Antibody design against a bacterial HSP90-like ATPase

The target is a histidine kinase-, DNA gyrase B-, and HSP90-like ATPase from Bacillota, possibly a single domain of it.

Target sequence: MRSEKSKIQGIVKELMSNSLNAGATEIKVQVDRGKEKTVIKVTDNGKGMDEKTLKGVLDLLNQPRRDELEDYYGGLAGDSQTASGLNIVGMLVDEAKVFSEEGKGTTVEVVRYKR

Starting antibody Fv, with heavy and light chains each numbered sequentially: VH: QVQLPESGPRLVKPSETLSLTCSVSGEDISTSQLYLTWIRQHPGKGLEWIGNIFNMRYTDYSPSLKTRLTISIDTSKNQFYLRLNSATAADTAVYYCARLQRYYSLRTLKLTEEEVWGQGTTVTVSS VL: DIVMTQSPLSLPVTPGEPASISCRSSQSLLNKNGNNLLDWYLQKPGQSPQLLIYLASNRASGVPDRFSGSGSGTYFTLKISRVEAEDVGVYYCMQSLQTPYTFGQGTKVEIK

Backbone model:
Amino acid sequence: MRSEKSKIQGIVKELMSNSLNAGATEIKVQVDRGKEKTVIKVTDNGKGMDEKTLKGVLDLLNQPRRDELEDYYGGLAGDSQTASGLNIVGMLVDEAKVFSEEGKGTTVEVVRYKR
Amino acid sequence: QVQLPESGPRLVKPSETLSLTCSVSGEDISTSQLYLTWIRQHPGKGLEWIGNIFNMRYTDYSPSLKTRLTISIDTSKNQFYLRLNSATAADTAVYYCARLQRYYSLRTLKLTEEEVWGQGTTVTVSS
Amino acid sequence: DIVMTQSPLSLPVTPGEPASISCRSSQSLLNKNGNNLLDWYLQKPGQSPQLLIYLASNRASGVPDRFSGSGSGTYFTLKISRVEAEDVGVYYCMQSLQTPYTFGQGTKVEIK
């Protein structure tokens, strides 16, 4: 892997793009790098999602983690207009939680374990 | 681990304002979509929901308390507050704060709830 | 307001035996997404309440397998398959379908 830094940056970029596309005017990013894992939270005040939309988002995130794919598709993380950036995020993380209520914004929390 | 100690005066005189603080540790209340809730329990009785604040801005109050009640938040201190004006003896109770998260996760693929309560603080309203 | 009614209000039990508590609501707790917005709590003596079951049937983290919830609409049941001494306390159901959120009266479970 080129760097863990570039993987974290890619994840943040895609999650922020998702929030902006949801109409957010405020976005908060928290990255906690610990000894065993990195936790990334992106919180927005956008449109939020109903439960049906949330299940669709989970389907996009539900990908096997593929660290080697990040090297090949590094530019794709930054150019997600033709493919869902959430698929790419899903391939870079071990866990994800989505907190959202319609009209009340969204938080996406993802975890990468150190290998 | 999230903890929510309640604090404030234990004795309040009638007609004065009952003011309590819930101090949250173990998570940042500004970056998690949380229901931050107050509940009380009158002596020898069951539980009564007071109100909550969601996502730092959306409040819901019990209709019976609404005209006297304010729930507010200070994210710089990671605290949220209960203010109940014009206290009467009927407001004597143990007061709890709690936080709830509801989310979908890849682990469960289901709607999940996690909830943590404070230890409670007793407030007596008497002259 | 949605009225929550528990039965029984007092439940003496012998350790090792099953126990069951029911909760009825004055209107359906089923929301538009198919979830029953009914939770169960235990308040042990001298402690704050703790969540046992959420959304009618899901065990909260750290809650033993002997606790289970079932039901839908207006009638819900909490079951303890084998009561243990640490299960004593007051059990509450609560609805969160609409404000004000409301609790049942409580069921006091104690060792006989």

All structures and binding effects described here are computed predictions, and none has been measured.

Candidate 1. Heavy Y58E replaces a CDR-H2 tyrosine that lies against target K104 and hydrogen-bonds to the backbone of target G103. Set against the starting design, the variant is predicted to bind better. Heavy E58 forms a salt bridge with K104, and heavy Y35 gains a hydrogen bond to the same lysine. Heavy F54 loses touch with target E101, and heavy N55 with the K104 backbone, but pairing the lysine with an opposite charge apparently outweighs these losses. This candidate becomes the parent.

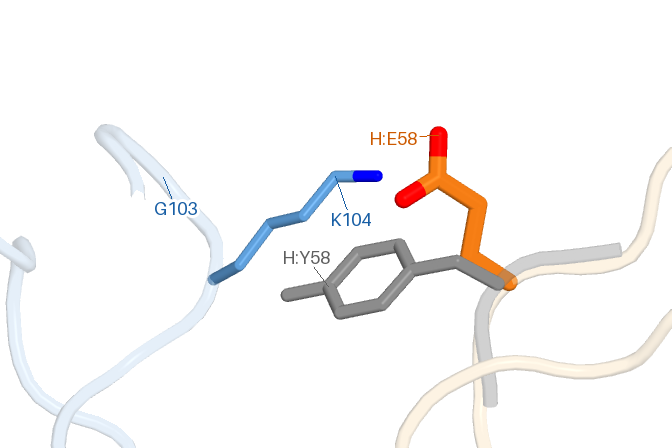
Heavy Y58E beside target G103 and K104, with the old side chain in gray, the new one in orange and target residues in blue. Only one of the repeated predictions is pictured each time, with dashes for its possible hydrogen bonds; the text goes by what most predictions agree on, which may be fewer bonds.

Candidate 2. Heavy Y104I alters a CDR-H3 tyrosine that rests against target helix residues E51, L54 and L58, hydrogen-bonds to E51, and pairs its backbone with target V98. I'd call this a heavy loser for predicted binding. The variant cannot be placed reliably on the target, so its contacts are unknown. Isoleucine is shorter, branches close to the backbone and has no hydroxyl, so it probably cannot both cover the leucines and reach the glutamate. The parent stays.

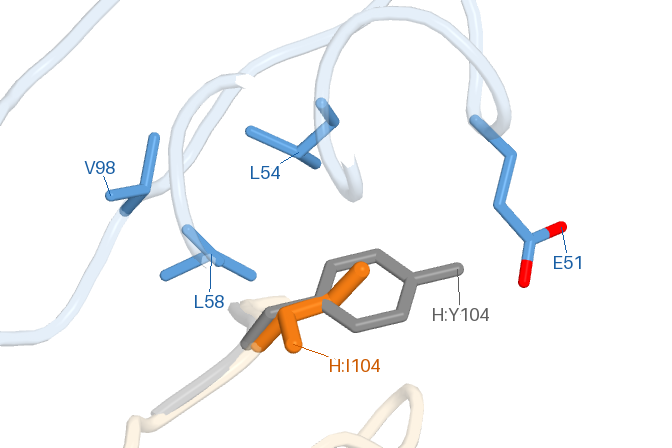
Heavy Y104I with target E51, L54, L58 and V98.

Candidate 3. Light N33K changes a CDR-L1 asparagine that sits against target E51 and hydrogen-bonds to it. Predicted binding strength seems far lower than the parent's. The lysine only grazes target E51, S100 and E101, forming no salt bridge. Heavy Y104 loses its packing against E51 and heavy E58 its bridge to target K104, while heavy Q33 trades one backbone partner for another. The long side chain probably unsettles a site suited to a compact one, so a nearby opposite charge is no guarantee of pairing. We keep the parent.

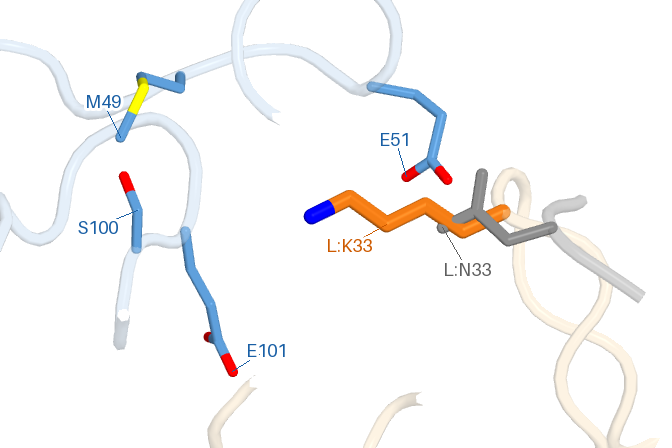
Heavy N33K's surroundings are not shown here; this is light N33K with target M49, E51, S100 and E101.

Candidate 4. Heavy Q33F replaces a CDR-H1 glutamine that contacts target F99 and T107 and hydrogen-bonds to the backbone of target K104 and G105. The computed verdict on binding: improved. The ring spreads across target F99, S100, E101, K104, T106 and T107, on the two strands flanking a short loop. Heavy Y35 loses its hydrogen bond to K104 but settles against E101. Broad contact with this surface appears to be worth more than the glutamine's hydrogen bonds. Heavy F33 joins E58 in the new parent.

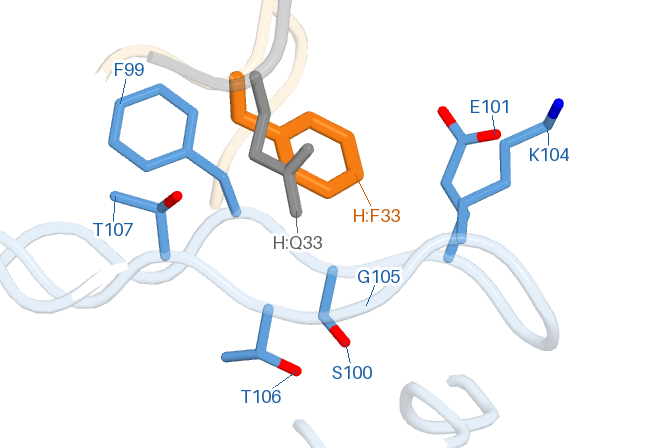
Heavy Q33F with target F99, S100, E101, K104, G105, T106 and T107.

Candidate 5. Heavy S105T adds a methyl group to a CDR-H3 serine that only brushes target A96 and K97. The prediction marks it as probably a worse binder. Threonine adds just a glancing contact with target L58, and elsewhere heavy S32 loses its hydrogen bond to target K41. The local contacts do not explain the decline. Branching may disturb the backbone between heavy Y104 and L106, both of which pair with a target strand. The substitution is dropped.

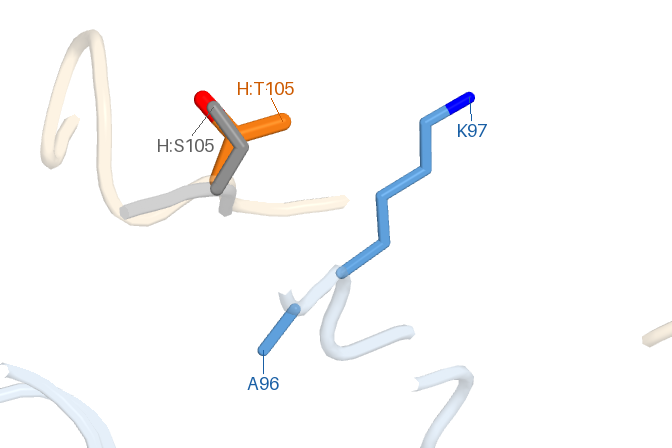
Heavy S105T beside target A96 and K97.

Candidate 6. Heavy T31N and S32K change CDR-H1 together. Heavy T31 contacts target K28, hydrogen-bonds to target Q30 and makes a backbone hydrogen bond with target T43, while heavy S32 hydrogen-bonds to target K41. Compared with the parent, the variant's predicted binding is inferior. Heavy N31 finds no lasting partner, heavy K32 only skims target T107, and heavy F33 slips off target E101. Losing the hydrogen bonds to these strands is the likely cost, though this candidate cannot divide it between the substitutions. Neither is kept.

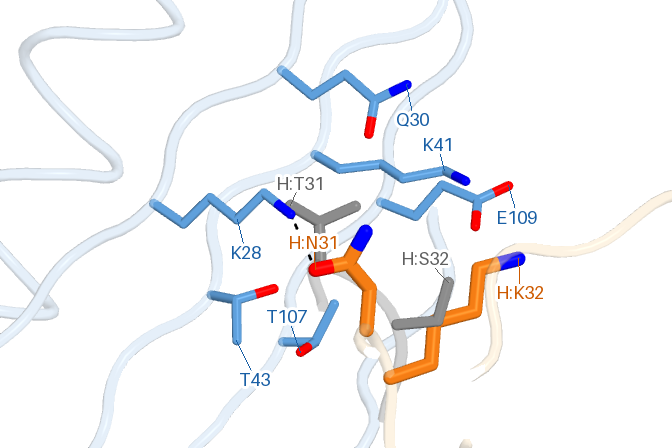
Heavy T31N and S32K with target K28, Q30, K41, T43, T107 and E109.

Candidate 7. Heavy E58A removes the carboxylate that pairs with target K104. I'd call it a loser for modelled binding. Alanine makes no sustained contact with the target, and a new contact between heavy T31 and target Q30 does not compensate. This suggests that the gain in candidate 1 comes from the salt bridge, and that merely removing the tyrosine's bulk is not enough. The parent retains E58.

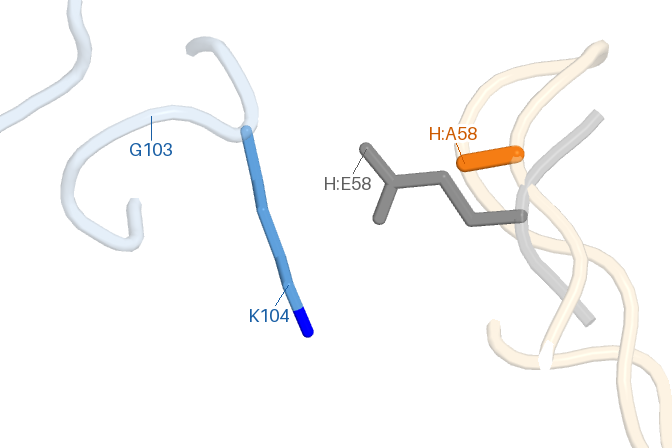
Heavy E58A beside target G103 and K104.

Candidate 8. Heavy S30N and S105D replace two marginal serines, the first just reaching target K28 from CDR-H1 and the second target A96 and K97. Binding is expected to be weaker than the parent's. Heavy N30 lies against K28 and hydrogen-bonds to it, while heavy T31 loses its own contact there. Heavy D105 stays marginal and forms no salt bridge with K97. The contacts offer no clear cause, and either substitution could be responsible. Extra hydrogen bonds need not make a better design, and the parent is unchanged.

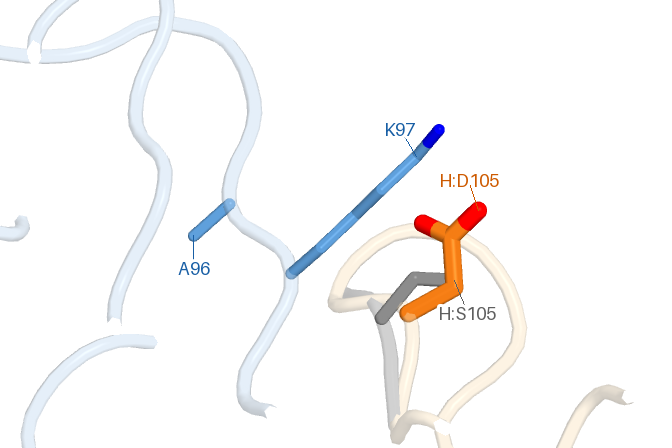
Heavy S105D beside target A96 and K97.

Candidate 9. Heavy S105M and L106T alter neighbors in CDR-H3. The serine makes only faint contact with target A96 and K97, whereas the leucine nestles against target L61, N62 and A96 and pairs its backbone with A96. The predicted verdict: greatly worsened. No trustworthy bound arrangement emerges. A small polar threonine plausibly fails to fill the leucine's largely hydrophobic site, but the methionine may also contribute, since every candidate changing position 105 has so far fared worse. Both are discarded.

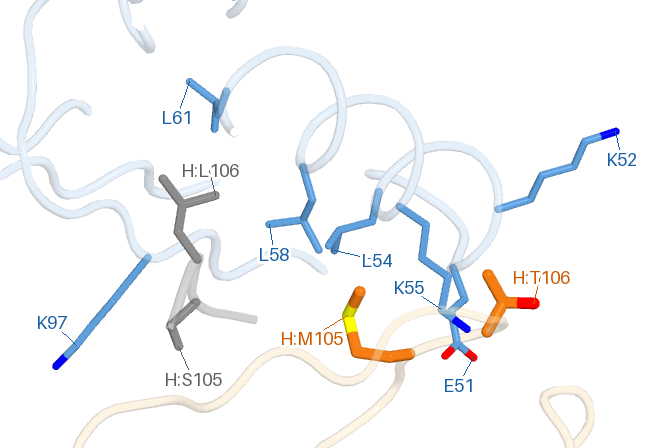
Heavy S105M and L106T laid onto the earlier design's pose, with target E51, K52, L54, K55, L58, L61 and K97.

Candidate 10. Heavy L34H changes a CDR-H1 residue with no regular target contact, and heavy E58Y restores tyrosine in place of the glutamate paired with target K104. This is probably a worse binder, by prediction. Heavy H34 also stays clear of the target. The tyrosine leans on K104 and heavy N55 regains its hydrogen bond to that residue's backbone, but heavy F33 loses K104 and heavy S32 loses target K41. Giving up the salt bridge is a likely cause, consistent with candidates 1 and 7, although the histidine's effect is not isolated. The parent stands.

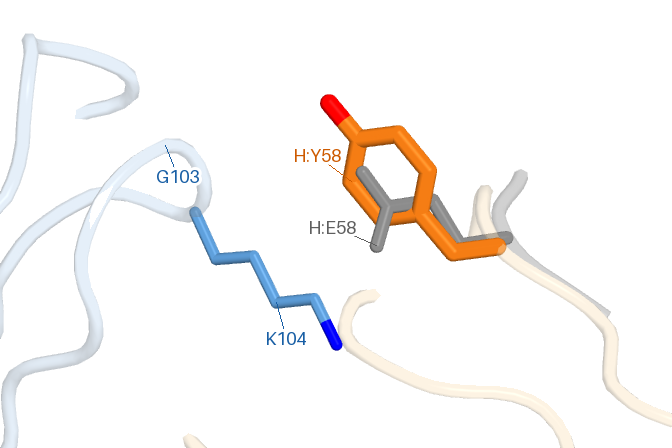
Heavy E58Y beside target G103 and K104.

Candidate 11. Heavy D28I in CDR-H1 and M56E in CDR-H2 replace residues that just graze target Q30 and K28, respectively. Set against the parent, the variant has superior predicted binding. Heavy I28 and T31 both now pack against Q30, while heavy Y104 loses its packing against target E51. Heavy E56 makes no persistent contact. Closer packing around Q30 could explain the gain, but so could a longer-range attraction between the glutamate and the target's lysines. Both substitutions pass into the new parent.

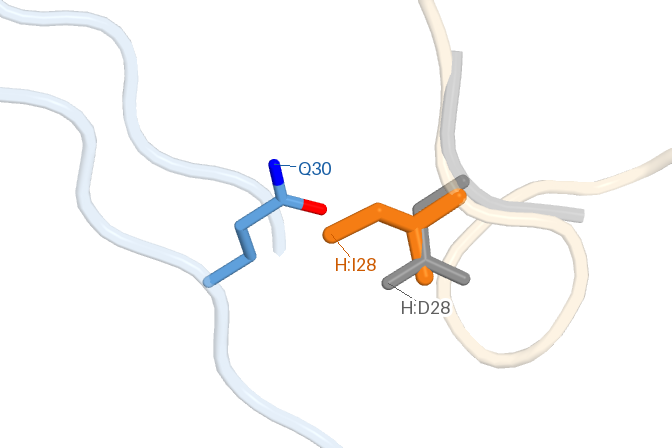
Heavy D28I beside target Q30.

Candidate 12. Heavy F54E replaces a CDR-H2 ring that lies against target K104. I'd call it a loser for predicted binding, by a wide margin. The glutamate does form a salt bridge with K104, and heavy F33 and Y104 pick up contacts with target G105 and E51. However, heavy T31 loses target Q30 and heavy S32 loses target K41. With heavy E58 already pairing with the lysine, a second acid probably adds little, whereas the ring may support both the lysine's hydrocarbon stem and neighboring CDR-H1. Heavy F54 stays.

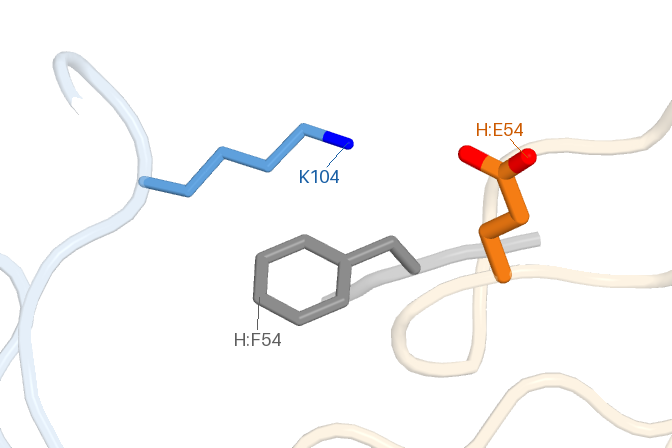
Heavy F54E beside target K104.

Candidate 13. Heavy S32K, now on its own, replaces the serine that hydrogen-bonds to target K41. Computed binding strength seems lower than the parent's. The new lysine forms a salt bridge with target E109 but also presses against the positively charged K41. Repulsion and the lost hydrogen bond probably outweigh that bridge and the contacts heavy F33 and Y104 gain with target G105 and E51. This substitution could therefore account for the decline in candidate 6, leaving the effect of heavy T31N unresolved. We keep the serine.

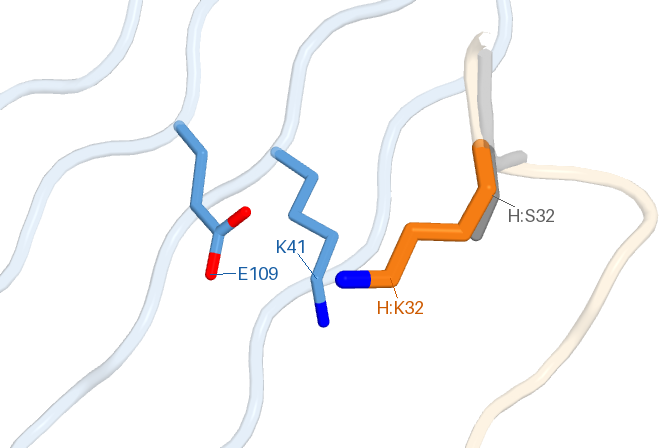
Heavy S32K with target K41 and E109.

Candidate 14. Heavy I28T changes the isoleucine resting against target Q30. The modelled verdict on binding: steady. Threonine hydrogen-bonds to Q30, apparently an even exchange for the lost packing. The position seems to accept either kind of contact, and the parent keeps isoleucine.

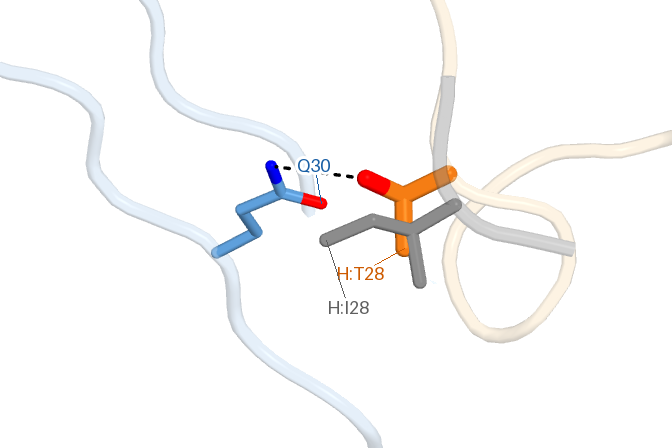
Heavy I28T beside target Q30.

The best design overall is candidate 11, which carries heavy D28I, Q33F, M56E and Y58E and is predicted to bind far better than the starting antibody, with a confidently modelled interface.

Final sequence: VH: QVQLPESGPRLVKPSETLSLTCSVSGEIISTSFLYLTWIRQHPGKGLEWIGNIFNERETDYSPSLKTRLTISIDTSKNQFYLRLNSATAADTAVYYCARLQRYYSLRTLKLTEEEVWGQGTTVTVSS VL: DIVMTQSPLSLPVTPGEPASISCRSSQSLLNKNGNNLLDWYLQKPGQSPQLLIYLASNRASGVPDRFSGSGSGTYFTLKISRVEAEDVGVYYCMQSLQTPYTFGQGTKVEIK

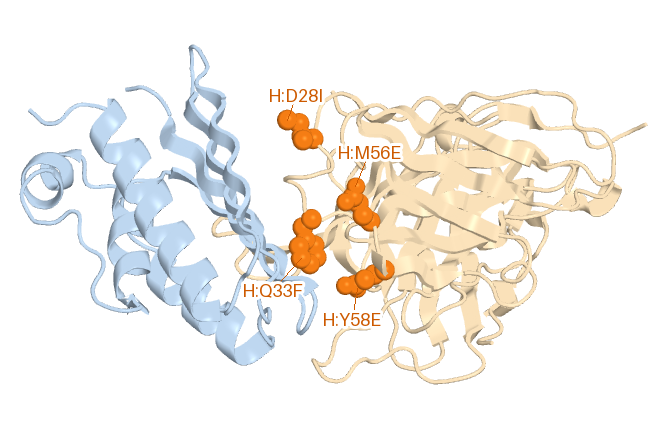
The whole final complex, with the target in pale blue, the binder in pale orange and side chains that differ from the start as orange spheres.

What does this target want from a binder? Around target F99 to T107, the predictions favor an aromatic ring at heavy 33, another at heavy 54, and a glutamate at heavy 58 to pair with target K104. Where the target's helix meets its A96 to V98 strand, they favor keeping tyrosine at heavy 104 and leucine at heavy 106, with serine between them, although the leucine was never changed alone. The compact asparagine at light 33 suits target E51. Along target Q30, K41 and T43, they favor keeping the small hydroxyl-bearing heavy T31 and S32, with isoleucine or threonine at heavy 28. Heavy E56 is retained without separate evidence of benefit.

The predictions disfavor lysine at heavy 32 or light 33, an acid at heavy 54, and the replacements tried at heavy 104 to 106. A new salt bridge is favored only where it leaves the surrounding packing and hydrogen bonds largely in place.